Nanobody design against an ArnR1-like winged helix-turn-helix domain

This site posed a mixed chemical problem: a binder had to meet acidic side chains on a helix and, beside them, a partly hydrophobic strand with backbone groups available for hydrogen bonding. The target was an ArnR1-like winged helix-turn-helix domain-containing protein from Thermoprotei, and the binder was a 122-residue nanobody. All structures and outcomes here were predicted by computation, and none was checked by experiment.

Target sequence: MKKRSRISIIYDILSYIEREGGEVLATRLATATGLAYDRLVKILDELNDKNIVHMIVDERSRRVKITDKGLVLLKRIRDLKDLLKDLGIDIG

Starting nanobody: QVQLQESGGGLVQAGGSLRLSCAASGNTFNIKTMGWYRQAPGKEREFVAGIGSNGDAFYADSVKGRFTISRDNAKNTVYLQMNSLKPEDTAVYYCAVSKYYLRGGRDGYQYWGQGTQVTVSS

Modelled complex:
């Protein structure tokens, strides 16, 4: 039972949003990342506070959109993960 | 740590107009949605209107066509132009702000003002 690092969780969140076209339902994101919904929402709220994502809330749903700042962060994490993988290092 | 200051309330005759303002101060950089609620004596607080920093405005059915919400992002100020006022519009009007983009939602406001009284006489 291997626990993901914080960086890997953020990578999984941001990369899924990017793959889905930049905006996704939070419920779908929870399923895709394997996170409990309440835990995901707390993480998204922190990312929203830092302008990495925008939370979009209506009567029936919560959606999340990745920002330009979020896309830059995603690229930097991806590049680091690729480099470390080539060296045999797994961030987790 | 957002402080909200409403102004523009008062007494007006039915059919008249008022313009409410609400200025936000403090840590305002994350404000995405600004809105107005109202509460009449003995009733629950109810949503009136909201507007996102992107300009998208949404209204309760009871005020559509009579009230107009607008905002000045540079001043972190939201306005409510209230026309064709009716006695049932009498209430304390509350400014509220959210760090989320809200699409007609009734929840998601984190900071609230103290309220300004609007009284519409028949």
């Amino acid at each position: 039972m291997k626990k993901r690092s914080r960086i890997s969780i953020i990578y999984d969140i941001l990369s899924y949003i990017e793959r889905e076209g930049g905006e996704v339902l939070a419920t779908r994101l929870a399923t895709a990342t394997g996170l409990a919904y309440d835990r995901l929402v707390k993480i998204l709220d922190e990312l929203n506070d830092k302008n990495i994502v925008h939370m979009i809330v209506d009567e029936r749903s919560r959606r999340v959109k990745i920002t330009d700042k979020g896309l830059v962060l995603l690229k930097r994490i991806r590049d680091l993960k690729d480099l470390l993988k080539d060296l045999g290092i797994d961030i987790g | 740590q957002v402080q909200l200051q409403e102004s523009g309330g008062g007494l007006v005759q039915a059919g008249g107009s008022l313009r409410l303002s609400c200025a936000a101060s403090g840590n305002t950089f994350n404000i995405k949605t600004m809105g107005w609620y109202r509460q009449a004596p003995g009733k629950e607080r109810e949503f009136v209107a909201g507007i996102g920093s992107n300009g998208d405005a949404f209204y309760a059915d009871s005020v559509k066509g009579r009230f107009t919400i607008s905002r000045d992002n540079a001043k972190n100020t939201v306005y409510l132009q209230m026309n064709s006022l009716k006695p049932e519009d009498t209430a304390v009007y509350y400014c509220a702000v959210s760090k989320y983009y809200l699409r007609g939602g009734r929840d998601g406001y984190q900071y609230w003002g103290q309220g300004t009284q609007v009284t519409v006489s028949s």

Residues are numbered sequentially along each chain, without an antibody numbering scheme. The starting binder worked mainly through its CDR3 loop. Its Lys99 and Tyr100 reached the target helix bearing Asp45, Asn48 and Asp49, while its Tyr101, Leu102 and Arg103 lay along the target strand from His54 to Asp58.

Trial 1 made the CDR3 swap L102F, and with it the binder was predicted to bind more tightly. Phenylalanine packed on the target's Val57 as leucine had, and the binder's Tyr101 lost contact with target Ile56. The ring may have covered the valine better, though the contacts did not show why. The swap was kept.

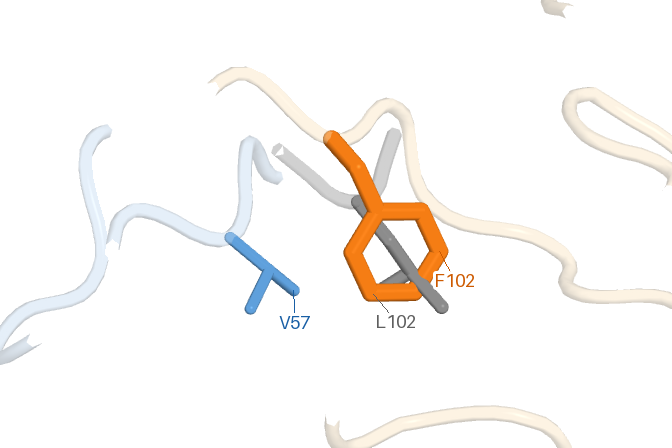
L102F beside target Val57, with the old side chain gray, the new one orange and target residues blue. Each close-up shows one of several predicted models, with close polar atoms joined by dashes; the text goes by what most predictions agree on, which may be fewer bonds.

Trial 2 combined N30S in CDR1 with Y101R, R103K and G105N in CDR3, and against the best design so far it likely lost heavily on binding. No reliable pose emerged. The binder's Tyr101, Arg103 and Gly105 had all made backbone hydrogen bonds to the target strand, while its Asn30 had only grazed the target. No single swap could be blamed from this trial, and all were dropped.

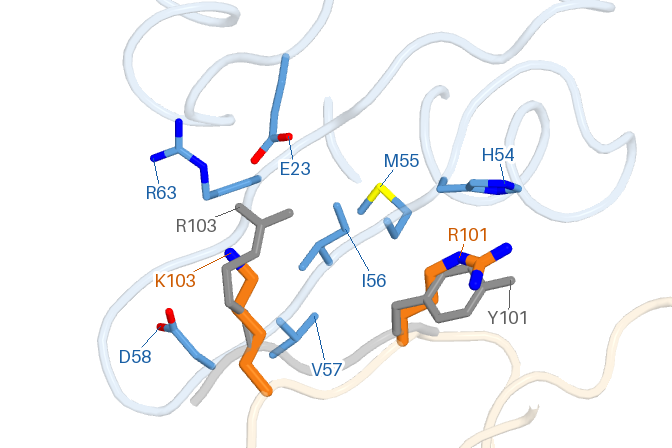
R103K and Y101R with target Glu23, His54 through Asp58, and Arg63.

Trial 3 introduced F29W, K99R, Y100S and Y101F, whose predicted effect was to weaken binding greatly. The complex could not be modelled with confidence. The set altered both of the binder's main helix contacts: Lys99, which had formed salt bridges with target Asp45 and Asp49, and Tyr100, which had hydrogen-bonded to Asp45. Their separate effects were unresolved, and the set was discarded.

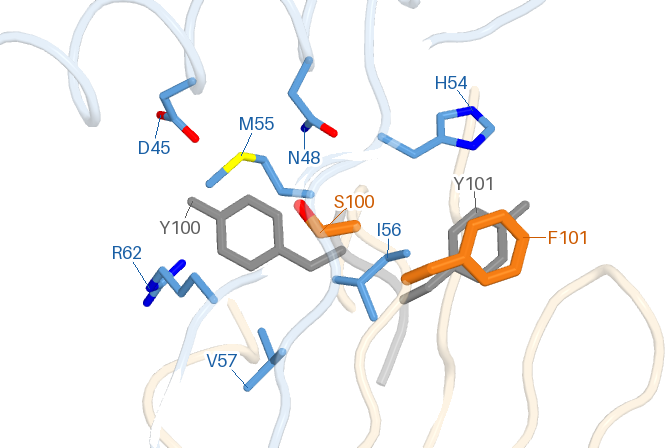
Y100S and Y101F laid onto the earlier pose, near target Asp45, Asn48, His54 through Val57, and Arg62.

In trial 4, Y100D sharply reduced predicted affinity. Besides its hydrogen bond, the binder's Tyr100 had packed on target Asn48, Met55 and Val57, spanning helix and strand. The variant had no dependable pose and was rejected. Aspartate was probably too short to fill that space, and it would have brought negative charge close to the target's Asp45.

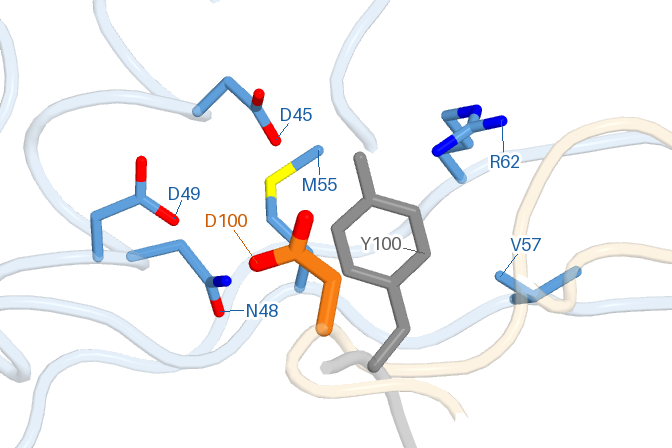
Y100D laid onto the earlier pose, near target Asp45, Asn48, Asp49, Met55, Val57 and Arg62.

As for Y101R, tried alone in trial 5, the binder was expected to bind far more loosely. Its Tyr101 had rested on target His54 while pairing its backbone with Met55 and Val57. With arginine no convincing pose was found, perhaps because a flexible, charged chain supported that pairing poorly. This swap could by itself have accounted for trial 2, and it was not kept.

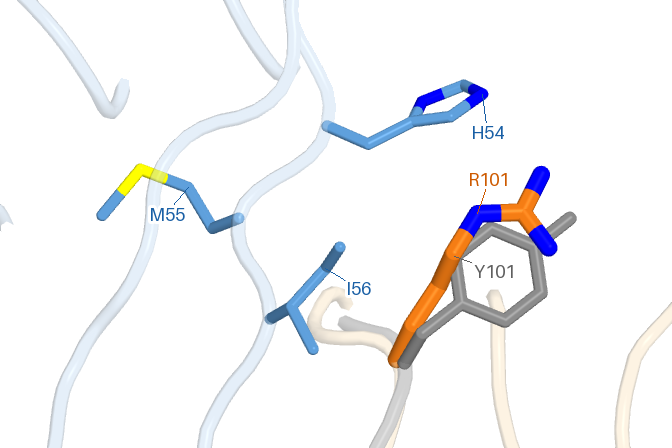
Y101R beside target His54, Met55 and Ile56.

Trial 6 placed R103I in the best design so far, where it seemed strongly unfavorable to predicted binding. The binder's Arg103 had formed a salt bridge with target Glu23, packed on Ile56 and made a backbone hydrogen bond with Val57, though it also sat near the like-charged Arg63. Isoleucine could not supply the salt bridge, but without a trustworthy pose the cause remained open. Arginine stayed.

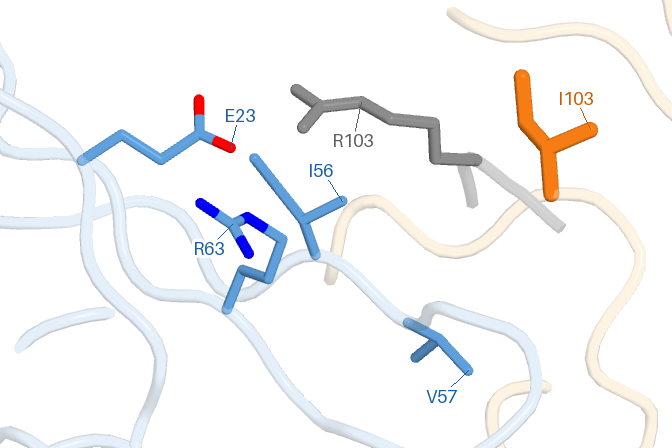
R103I laid onto the earlier pose, near target Glu23, Ile56, Val57 and Arg63.

With Y101I in trial 7, the binder was modelled as binding much more loosely. Isoleucine kept the backbone pairing and the contact with target His54, and added packing on Ile56. Elsewhere, the binder's Lys99 lost its salt bridge to target Asp45, its Lys32 lost a hydrogen bond to Asn51, and its Tyr100 left Asn48 and engaged Arg62. A good local fit had apparently cost grip on the helix, despite a new hydrogen bond from binder Asn30 to the Asn48 backbone. The swap was set aside.

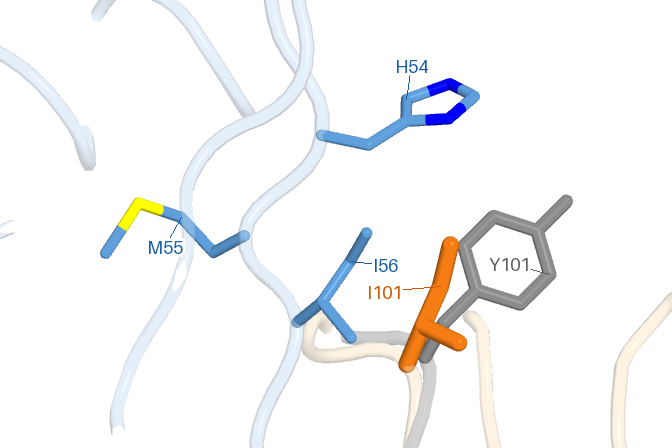
Y101I beside target His54, Met55 and Ile56.

Trial 8 made F29N in CDR1, which likely lost to the best design so far by a wide margin. The binder's Phe29 had only brushed target Asn51, and asparagine made no lasting contact. The binder's Tyr100 also stopped packing on target Asn48. Such small changes hardly explained the loss, so the phenylalanine, which was retained, may have supported the binder's own loops.

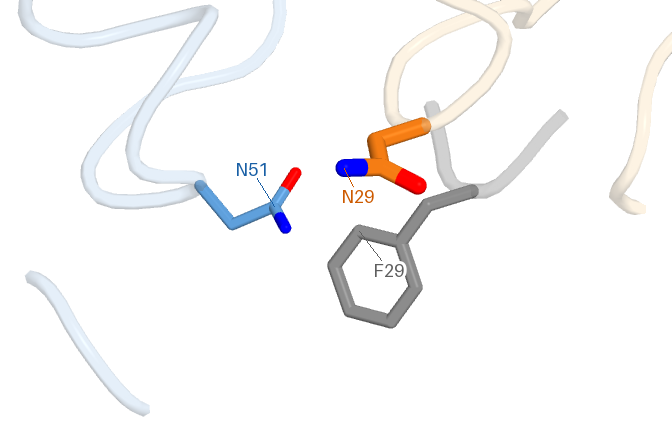
F29N near target Asn51.

What F102Y did in trial 9 was to weaken predicted binding severely. The binder's Phe102 had packed on target Val57, and one added hydroxyl left the complex without a credible pose. A polar group may have been unwelcome at this hydrophobic contact. The swap was rejected.

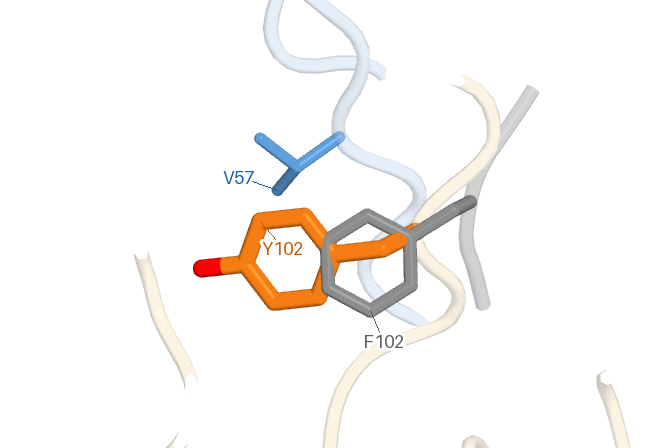
F102Y beside target Val57.

In trial 10, Y100W reduced computed affinity. Tryptophan still packed on target Met55 and Val57 and reached Arg62, but it gave up the hydrogen bond to Asp45 and the packing on Asn48. The larger ring seemed to serve the strand while neglecting the helix. Although the binder's Arg103 gained contact with target Asp58, tyrosine stayed.

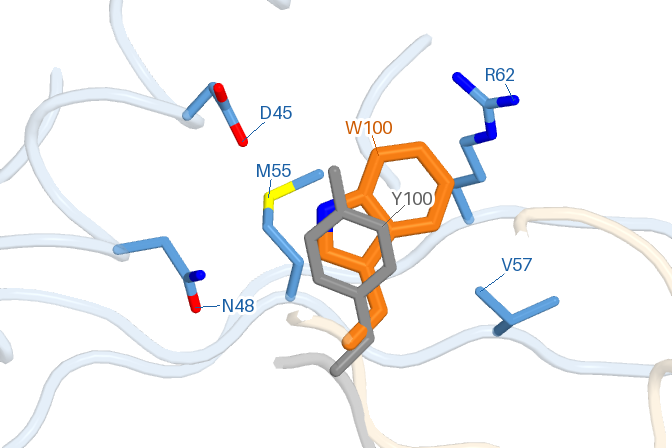
Y100W among target Asp45, Asn48, Met55, Val57 and Arg62.

With K99R in trial 11, the binder was predicted to hold the target more loosely. Arginine kept the salt bridge to target Asp49 and the backbone hydrogen bond to Asn48, but merely packed against Asp45. The binder's Tyr100 again lost target Asn48, while its Arg103 gained Asp58. Lysine's compact charged tip apparently fitted the pair of aspartates better, and it was retained.

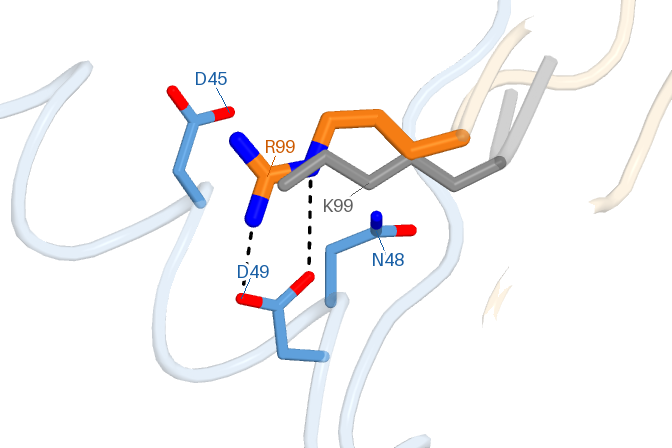
K99R facing target Asp45, Asn48 and Asp49.

Trial 12 put R106G into CDR3, where it appeared favorable to predicted binding. The binder's Arg106 had only skimmed target Val57, and glycine lightly touched Val57 and Glu59. These contacts explained little, but removing a bulky side chain may have let the loop settle more easily. The swap joined Phe102 in the best design so far.

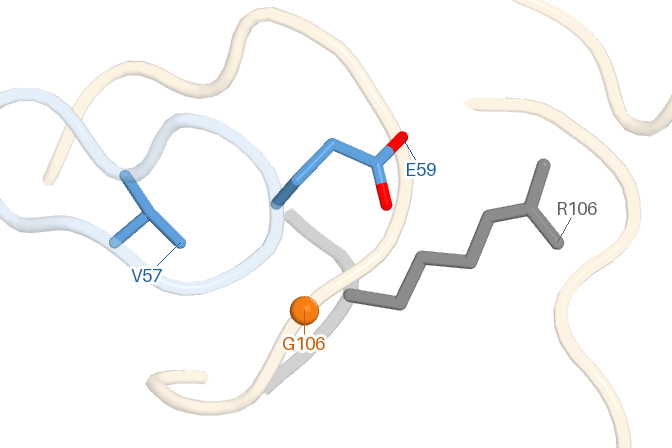
R106G near target Val57 and Glu59.

Trial 13 combined Y100E, F102M, G105Y and G106P, and the binder was expected to bind far more loosely. No pose could be assigned with confidence. The set put an acid where the binder's Tyr100 had met target Asp45, changed the side chain on Val57, and replaced flexible glycines near Glu59. Any of these could have contributed, and none was carried forward.

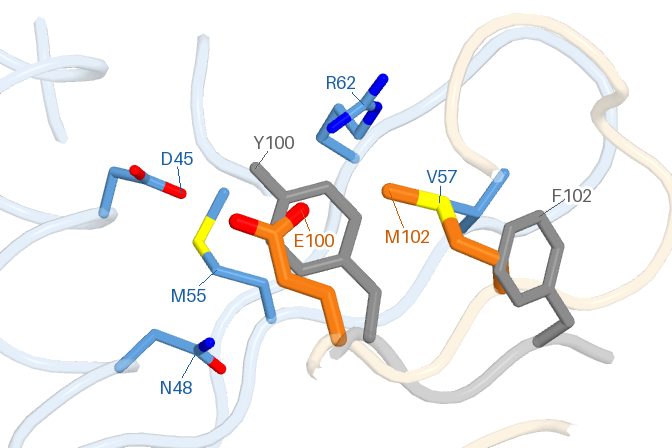
Y100E and F102M laid onto the earlier pose, near target Asp45, Asn48, Met55, Val57 and Arg62.

Trial 14 repeated R103I, now alongside Gly106, and it likely lost badly to the best design so far. The binder's Arg103 had been packing on target Asp58 as well as Ile56 while bridging to Glu23. Isoleucine again gave no reliable pose, so the change at position 106 had not made room for it. It was dropped.

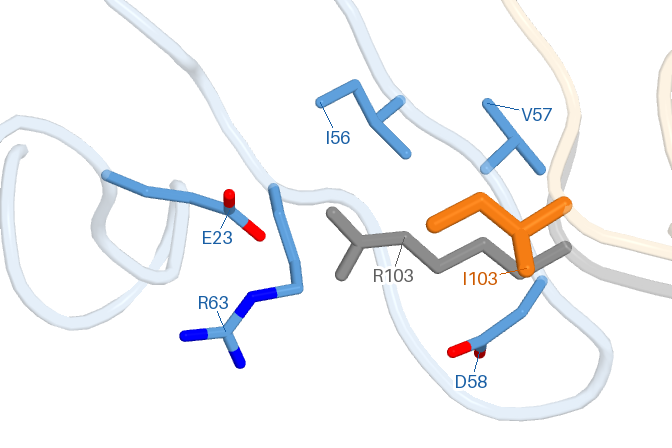
R103I with target Glu23, Ile56, Val57, Asp58 and Arg63.

The effect of F102I in trial 15 was to leave predicted binding about as it was. Isoleucine packed on target Val57, and the binder's Tyr101 regained Ile56. The binder's Arg103 lost both its salt bridge to target Glu23 and its closeness to Arg63, suggesting that the bridge was not essential in every setting. With no clear gain, Phe102 stayed.

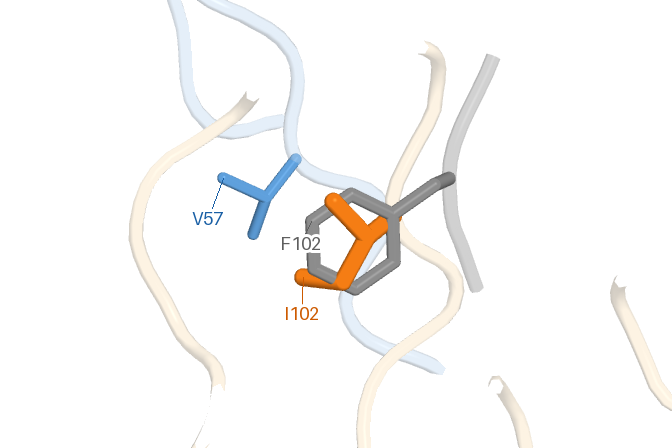
F102I beside target Val57.

In trial 16, Y100N greatly reduced predicted affinity, and no dependable pose remained. Asparagine was neutral and could donate hydrogen bonds, yet it fared like aspartate. Charge alone was therefore an unlikely explanation at this binder position, which seemed to need tyrosine's reach to target Asp45 together with its ring packing. The swap was rejected.

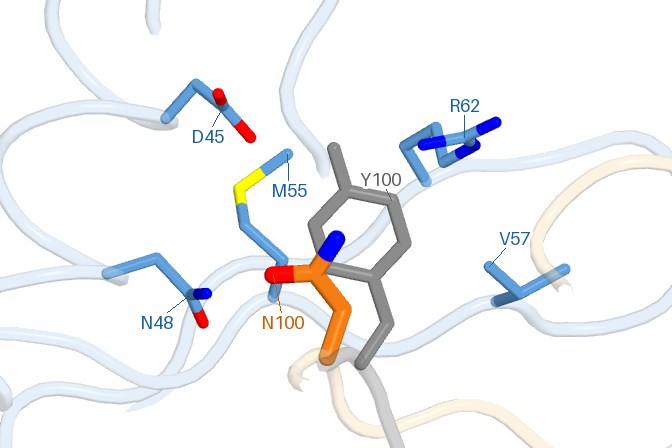
Y100N laid onto the earlier pose, near target Asp45, Asn48, Met55, Val57 and Arg62.

Trial 17 combined A57T in CDR2 with Y101I, F102I and R103I, and with these the binder was predicted to bind more tightly. Its Ile101 packed on target His54 and Ile56, Ile102 on Val57, and Ile103 on Ile56 and Asp58. Backbone pairing with Met55 and Val57 survived, and the Glu23 salt bridge was gone. The binder's Lys99 added packing on target Asp49, its Gly105 gained a backbone hydrogen bond to Glu59, and its Lys32 lost the bond to Asn51. Binder position 57 made no steady target contact before or after.

Singly, two of these swaps had been very damaging and one neutral. Isoleucine is beta-branched and favors extended backbone, so a run of them may have formed a better partner strand. A57T was never tried alone, however, and no one swap could take the credit. All four were kept.

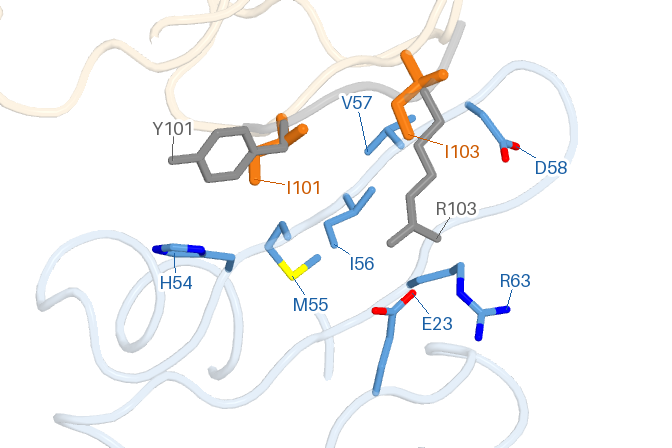
R103I and Y101I with target Glu23, His54 through Asp58, and Arg63.

This variant was the best overall, with a confidently modelled interface and far better predicted binding than the start. Its net changes were A57T, Y101I, L102I, R103I and R106G.

Final nanobody: QVQLQESGGGLVQAGGSLRLSCAASGNTFNIKTMGWYRQAPGKEREFVAGIGSNGDTFYADSVKGRFTISRDNAKNTVYLQMNSLKPEDTAVYYCAVSKYIIIGGGDGYQYWGQGTQVTVSS

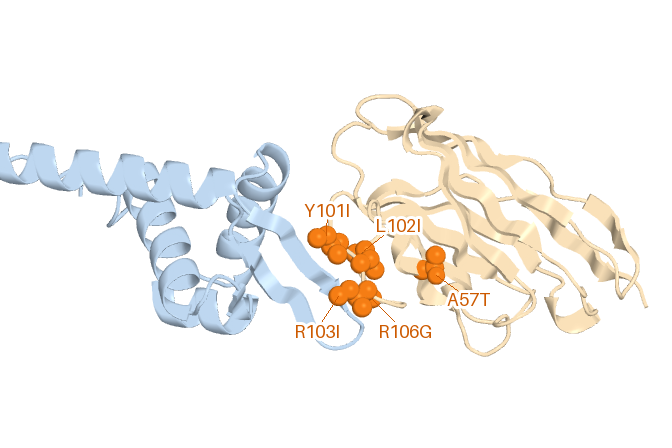
The final complex, with the target pale blue, the binder pale orange and side chains that differ from the start as orange spheres.

The predictions favored a binder that held helix and strand together. On the helix, they favored lysine at binder position 99 to pair with target Asp45 and Asp49, and tyrosine at 100 to hydrogen-bond to Asp45 while packing on Asn48, Met55 and Val57. Along the strand, they favored backbone pairing from binder positions 101 and 103, with hydrophobic side chains at 101 to 103 covering target His54 and Ile56 through Asp58. Isoleucines did well there as a set, alongside Thr57, and glycine was preferred to arginine at 106. The predictions argued against short polar residues or tryptophan at 100, arginine at 99 or 101, tyrosine at 102, asparagine in place of Phe29, and a lone isoleucine swap at 101 or 103.